# Reshaping a minibinder for a Streptomyces anti-sigma factor antagonist

A phenylalanine sits in a loop of a Streptomyces anti-sigma factor antagonist, offering its aromatic ring to a would-be partner. It shares the site with acidic loop residues and a stretch of largely nonpolar helical surface. That site was the target for a 78-residue minibinder.

Target sequence: MPLPQLNVYRHDRGTRALITLAGEIDLATAPQVSEALAACLSDGVRSIDVDLTAVTFCDASGLNAFLMTSRLATGAGRTLRLHHPSPTMARVIEITGCGFLLHPVRTGRARPRRIPVASGGAP

Starting binder sequence: MVIFFRIPKKDFENSEDVAEKVLKKVEDLLEGMELLDYFVTPDGKIRAIFEYRNRILFARIEPKPDGYYYVILEDIEQ

Predicted starting complex, target first:
């Protein structure tokens, strides 16, 4: 039998899930990714870490699976983080403005602050 | 947004590296478009990622029985 286009592995450590993906993520395989990530959230996992080291291709279908999961996780006070994207994936994430997938922002504690106009030193 | 094109298959008869040649034709559709990566499925479809200025375009390219490759370009910002 031919090898599957995508393999999905899950390893839980406490309330953290490590999802390891190997192969190509496109229209045919993105549902496998979405289902694995949704199961983590359904199981009550507080953080999901996705290892992309063995992912050799990821298009809009794959990126959308990660974006939708990130929105659901954030809404539930949980996190999704991607690790070791290929140079192409990293470039795609940069250009599309999806950097929060690599470095989640702490939004549950932050409130807008009104900063006095007197100064600020620009960063 | 979705953009559709067709490319005659006969332009690539007896060619080696058909996917790369098809991708070059697609790349030439817009000035300044550059291929970042591609993957050929076992059934001969081509998945690709192009950079175009400050945008990413995702391409799905499929051979069809009518003698053409059908090319769909999608932008994720939609």
């Amino acid at each position: 039998m031919p090898l599957p286009q995508l393999n999905v592995y899950r390893h839980d450590r406490g309330t953290r899930a490590l999802i390891t993906l190997a192969g190509e993520i496109d229209l045919a395989t993105a549902p496998q990714v979405s289902e694995a990530l949704a199961a983590c959230l359904s199981d009550g996992v507080r953080s999901i870490d996705v290892d992309l080291t063995a992912v050799t291709f990821c298009d809009a279908s794959g990126l959308n699976a990660f974006l939708m999961t990130s929105r659901l996780a954030t809404g539930a006070g949980r996190t999704l983080r991607l690790h070791h994207p290929s140079p192409t994936m990293a470039r795609v994430i940069e250009i599309t403005g999806c950097g929060f997938l690599l470095h989640p922002v702490r939004t549950g504690r932050a409130r807008p602050r009104r900063i006095p106009v007197a100064s600020g030193g620009a960063p | 947004m979705v953009i559709f094109f067709r490319i005659p298959k006969k332009d690539f008869e007896n060619s080696e590296d058909v996917a790369e040649k098809v991708l070059k034709k697609v790349e030439d559709l817009l000035e300044g478009m550059e291929l970042l990566d591609y993957f050929v499925t076992p059934d001969g479809k081509i998945r690709a990622i192009f950079e175009y200025r400050n945008r990413i375009l995702f391409a799905r390219i499929e051979p069809k029985p009518d003698g053409y490759y059908y090319v769909i370009l999608e932008d994720i910002e939609q």

In the starting model, binder residues Phe39, Arg47 and Ile49 gathered around that ring, the target's Phe57. The binder's Ile56, Phe58 and Ile76 lay against the target's helices, while its Arg47 and Glu51 formed salt bridges with target Asp26 and Arg91, respectively.

A script chose each substitution and applied it to the parent sequence, meaning the best design up to that point. All structures and binding effects described here are computational estimates that only experiments could confirm.

## Ile56Trp

Ile56Trp, on the binder's fourth strand, was predicted to diminish binding. The isoleucine had rested against target Val92, Ile95 and Thr96, but with tryptophan the model found no reliable way to place the binder. The bulky indole probably fitted this helical patch poorly, and Ile56 stayed.

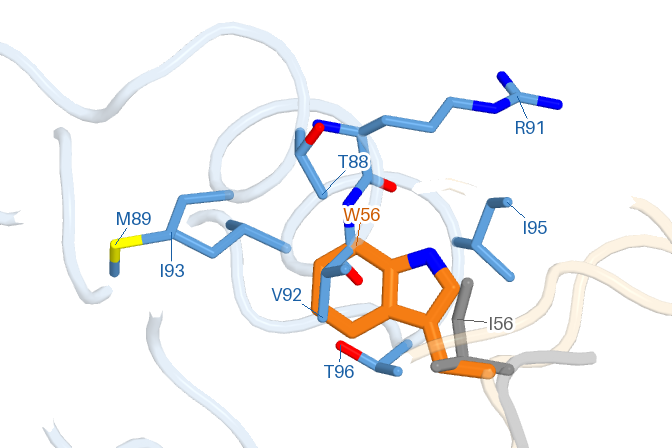
Ile56Trp laid onto the parent's pose, with the old side chain in gray, the new one in orange, and target residues including Val92, Ile95 and Thr96 in blue. Throughout, dashed lines are the polar contacts of just the one model drawn; some don't hold up in repeat predictions, and the text doesn't count them.

## Arg60Lys

Arg60Lys, on the same strand, underperformed in silico and was dropped. The binder's Arg60 had made no lasting contact with the target, yet this charge-preserving swap left the docking uncertain. The contacts did not explain why.

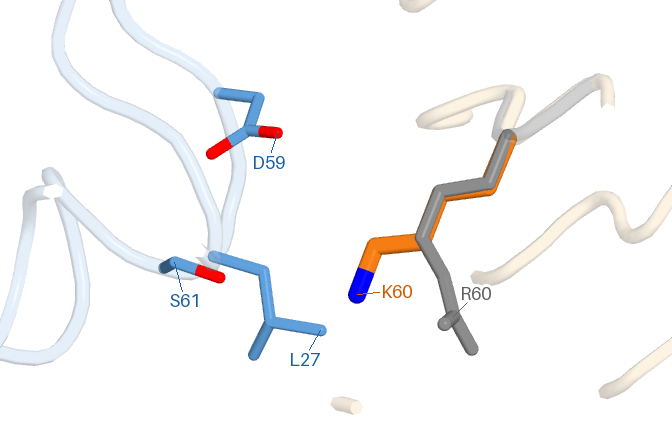
Arg60Lys overlaid on the parent's pose, with target Leu27, Asp59 and Ser61.

## Asp37Pro

On the second strand, Asp37Pro was expected to hurt. The aspartate had touched target Thr88, whereas the variant had no well-defined position on the target. Proline lacks a backbone amide hydrogen and may have distorted the strand. Asp37 was retained.

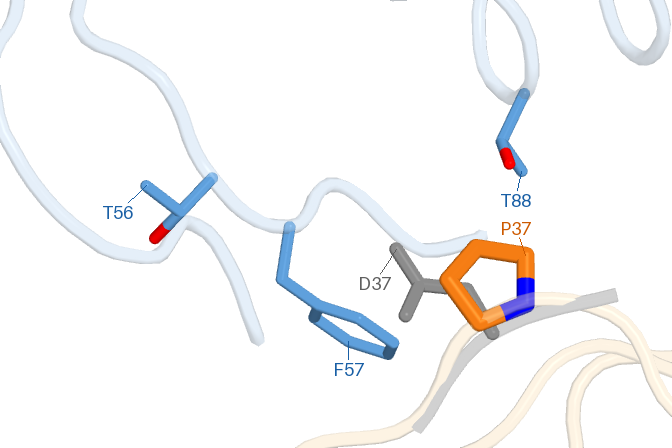
Asp37Pro placed on the parent's pose, with target Thr56, Phe57 and Thr88.

## Phe58Met

Phe58Met gave a poorer predicted binder. From the fourth strand, the phenylalanine had pressed against target Asp59 and Ala60, and with methionine no convincing complex emerged. A flexible chain, though still hydrophobic, may have been a poor stand-in for a flat ring. The parent sequence stood.

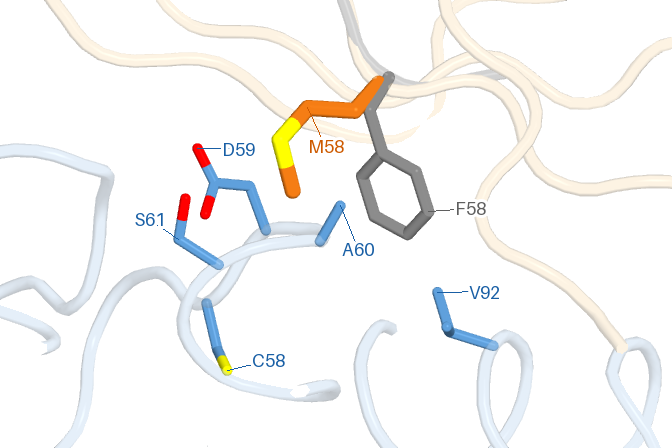
Phe58Met superimposed on the parent's pose, with target Asp59, Ala60 and Val92.

## Leu36Thr

Leu36Thr made the design less likely to bind, by the model, and was discarded. This second-strand leucine had only grazed target Thr88, yet the threonine variant could not be docked with confidence. So faint a contact offered little explanation.

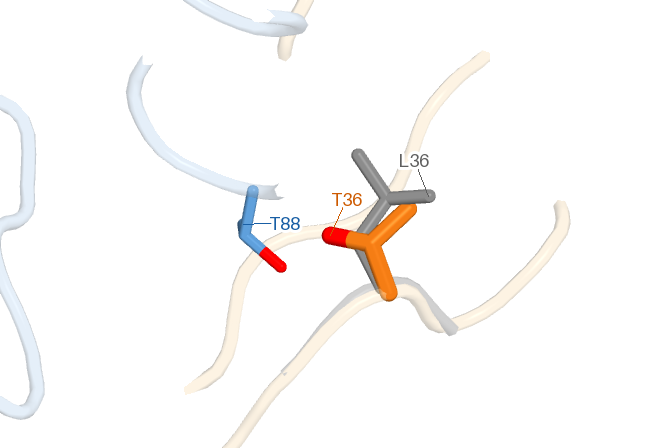
Leu36Thr laid onto the parent's pose, with target Thr88.

## Phe39Arg

Phe39Arg, also on the second strand, was predicted to boost binding greatly. The phenylalanine had lain against target Gln5, Glu24 and Phe57. Arginine gave up Gln5, kept the other two and added a salt bridge to Glu24. Elsewhere, binder Ile76 lost touch with target Ala60.

Arginine probably suited this spot because its long side chain can lie along an aromatic ring while its charged tip pairs with a carboxylate. This variant became the parent sequence.

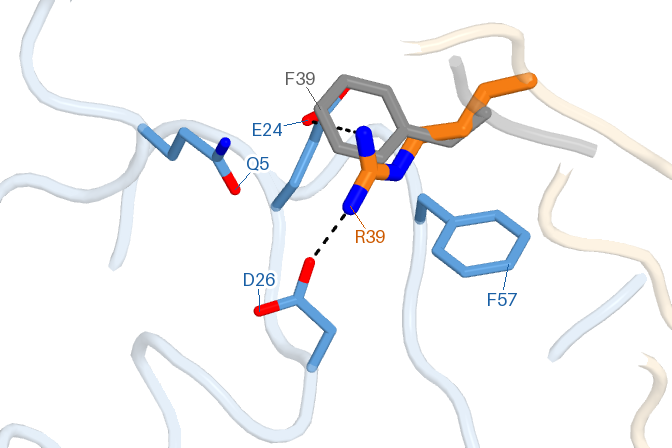
Phe39Arg with target Gln5, Glu24, Asp26 and Phe57.

## Ile76Phe

Ile76Phe, in the loop near the binder's C-terminus, outperformed the parent sequence in silico. Where isoleucine had reached only target Leu63, phenylalanine also met Ala60, Asn64, Leu67 and Thr96. The larger ring appeared to cover helical surface that the shorter side chain had left open. It was carried forward alongside Arg39.

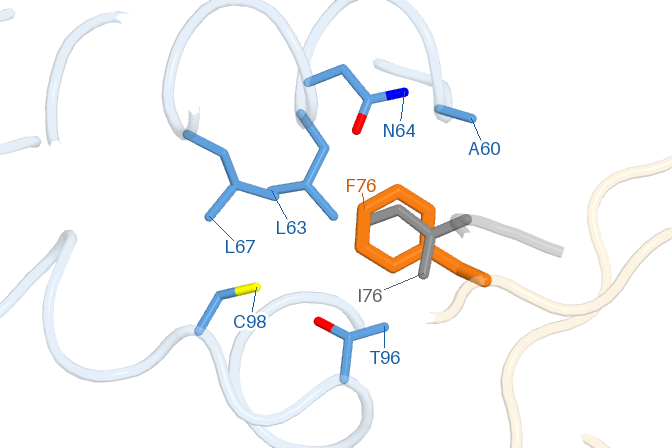
Ile76Phe with target Ala60, Leu63, Asn64, Leu67 and Thr96.

## Ile56Lys

Ile56Lys was expected to hurt badly. The isoleucine's contacts with target Val92, Ile95 and Thr96 gave way to a complex the model could not settle on. Burying a charge against this mostly nonpolar patch would likely be costly, especially near the target's positive Arg91. The isoleucine remained.

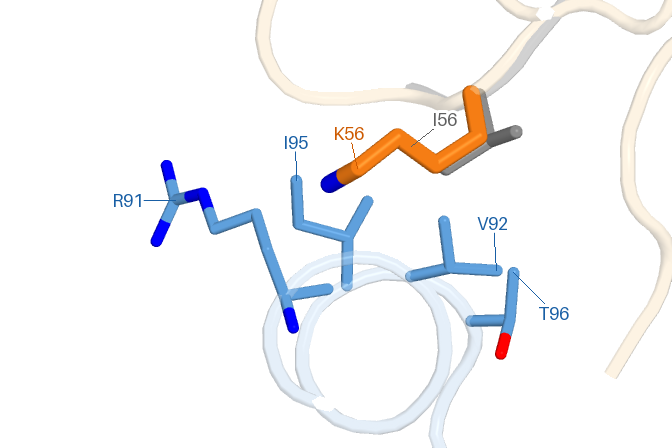
Ile56Lys overlaid on the parent's pose, with target Arg91, Val92, Ile95 and Thr96.

## Glu74Phe

Glu74Phe, on the fifth strand, produced a better predicted binder. The glutamate had had no consistent partner, while the phenylalanine settled against target Ala60, already contacted by binder Phe58 and Phe76. Alanine's small methyl group lets rings approach closely, and removing a negative charge near an acidic loop may also have helped. Phe74 joined the parent sequence.

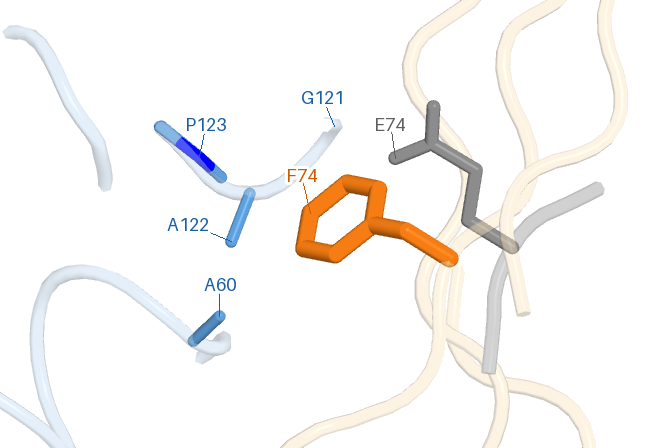
Glu74Phe with target Ala60, Gly121, Ala122 and Pro123.

## Phe58Arg

With Phe58Arg, the design was far less likely to bind, by the model. In the parent sequence, the ring had covered target Asp59, Ala60 and Val92, but arginine yielded no dependable binding arrangement. Any attraction to Asp59 apparently could not repay the loss of nonpolar packing, so Phe58 was kept.

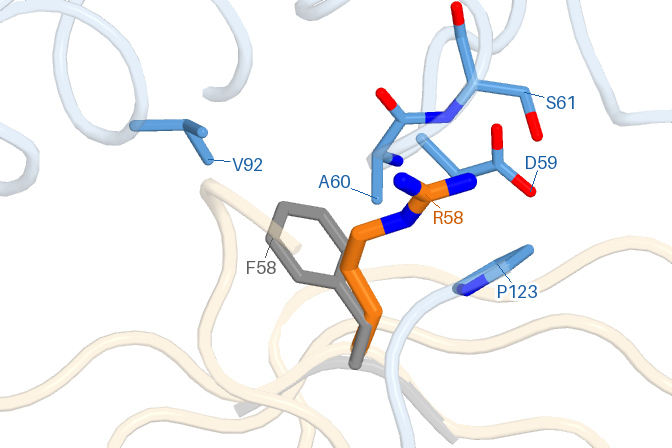
Phe58Arg placed on the parent's pose, with target Asp59, Ala60, Ser61 and Val92.

## Arg47Phe

Arg47Phe, on the third strand, left predicted binding about the same. By this stage the arginine contacted only target Phe57. Phenylalanine kept that contact and added target Asp26 and Leu27, while binder Ile49 picked up target Asp59. The extra packing may have been offset by losing a positive charge beside acidic residues. The parent sequence kept Arg47.

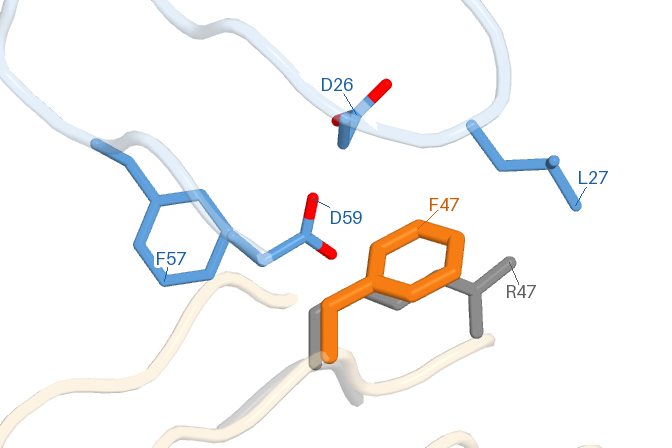
Arg47Phe with target Asp26, Leu27, Phe57 and Asp59.

## Glu77Gln

Glu77Gln was expected neither to help nor to hurt. Neither side chain engaged the target steadily from this loop position, which suggested that its charge mattered little. The substitution was not adopted.

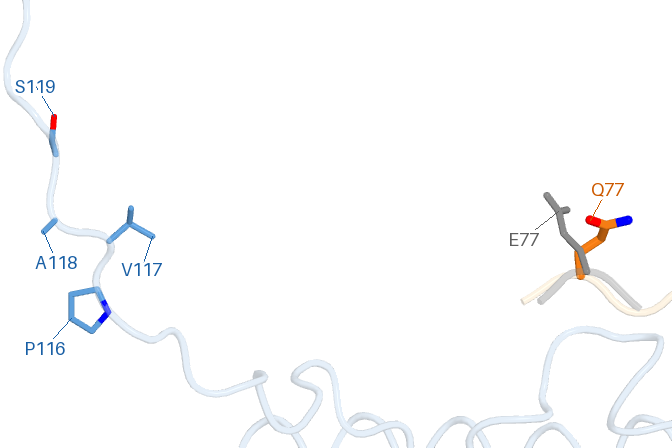
Glu77Gln with target Pro116, Val117, Ala118 and Ser119.

## Phe76Glu

Phe76Glu was predicted to diminish binding. The ring had spanned target Ala60, Leu63, Asn64, Leu67 and Thr96, and glutamate held on to Thr96 alone. A carboxylate prefers water to leucine side chains, which probably explained the retreat. Phe76 stayed in place.

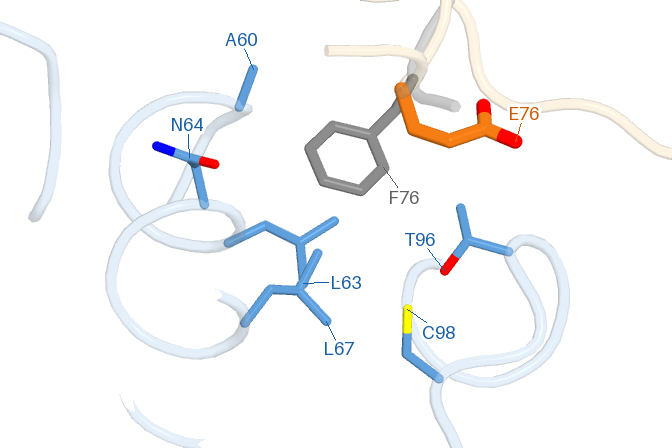
Phe76Glu with target Ala60, Leu63, Asn64, Leu67 and Thr96.

## Asp75His

Asp75His performed on a par with the parent sequence in silico. Although this loop residue sat between the binder's Phe74 and Phe76, it formed no persistent target contact as either aspartate or histidine. Asp75 was left as it was.

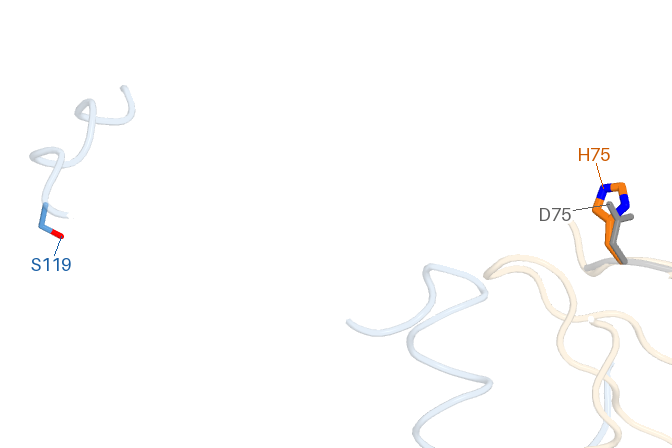
Asp75His with target Ser119.

## Phe58Ile

Phe58Ile made a much poorer predicted binder and was set aside. Without the ring against target Asp59, Ala60 and Val92, the binder's placement became uncertain. Isoleucine is hydrophobic but shorter and branched near the backbone, so shape and reach seemed to matter here.

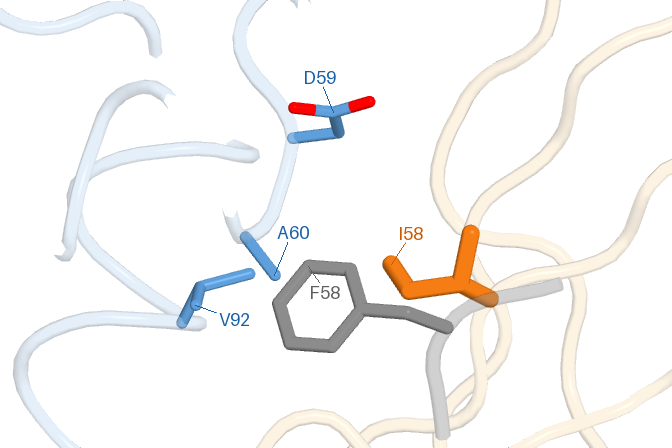
Phe58Ile with target Asp59, Ala60 and Val92.

## Ile56Phe

Ile56Phe underperformed by a wide margin in silico. Isoleucine had nestled among target Val92, Ile95 and Thr96, whereas phenylalanine gave no trustworthy docked structure. Taken with the tryptophan and lysine variants, this pointed to a patch suited to a compact, branched, nonpolar side chain. The parent sequence was unchanged.

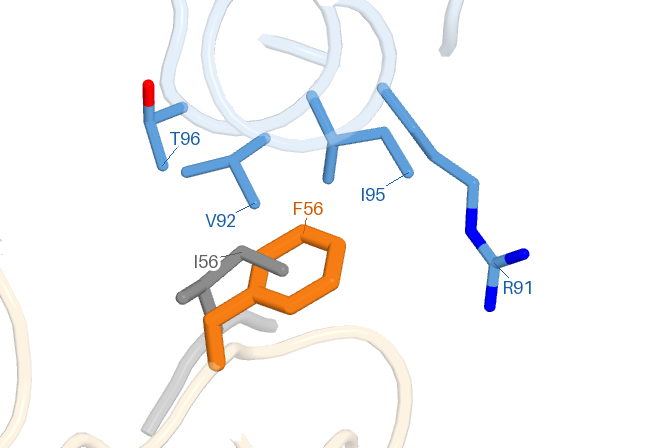
Ile56Phe with target Arg91, Val92, Ile95 and Thr96.

## Phe39Arg + Glu74Phe + Ile76Phe

The best design overall carried Phe39Arg + Glu74Phe + Ile76Phe. It was a far better predicted binder than the starting sequence, and its interface was modelled with confidence.

Final binder sequence: MVIFFRIPKKDFENSEDVAEKVLKKVEDLLEGMELLDYRVTPDGKIRAIFEYRNRILFARIEPKPDGYYYVILFDFEQ

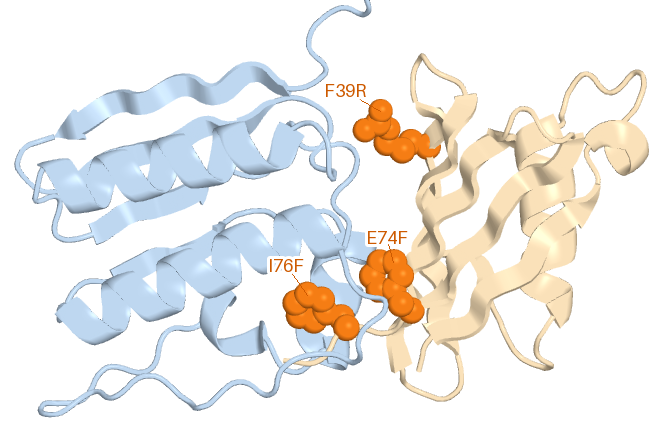
The final complex, with the target in pale blue, the binder in pale orange and the side chains of Phe39Arg + Glu74Phe + Ile76Phe as orange spheres.

## What this target wants from a binder

Around target Phe57, the predictions favored packing combined with positive charge. In the final model, binder Asp37, Arg39, Arg47 and Ile49 all touched that ring, and Arg39 formed salt bridges with both target Glu24 and Asp26. Elsewhere, binder Glu51 paired with target Arg91, and binder Gln78 hydrogen-bonded to the backbone of target Gly97, though no variant tested either link.

Over the target's helices, the predictions favored nonpolar side chains of particular shapes. Binder position 56 did best with isoleucine against target Val92, Ile95 and Thr96. Binder positions 58, 74 and 76 did best with phenylalanines clustered around target Ala60, the last extending to Leu63 and Leu67.

The changes to avoid in the binder, by the model, were a charge at 56, 58 or 76, an aromatic ring at 56, loss of the ring at 58 and proline at 37. Leu36 and Arg60 were also worth preserving despite little or no direct contact, while the substitutions tried at 47, 75 and 77 made little difference. Added contacts alone did not guarantee better predicted binding: the gains came where a side chain matched both the shape and the chemistry of the surface facing it.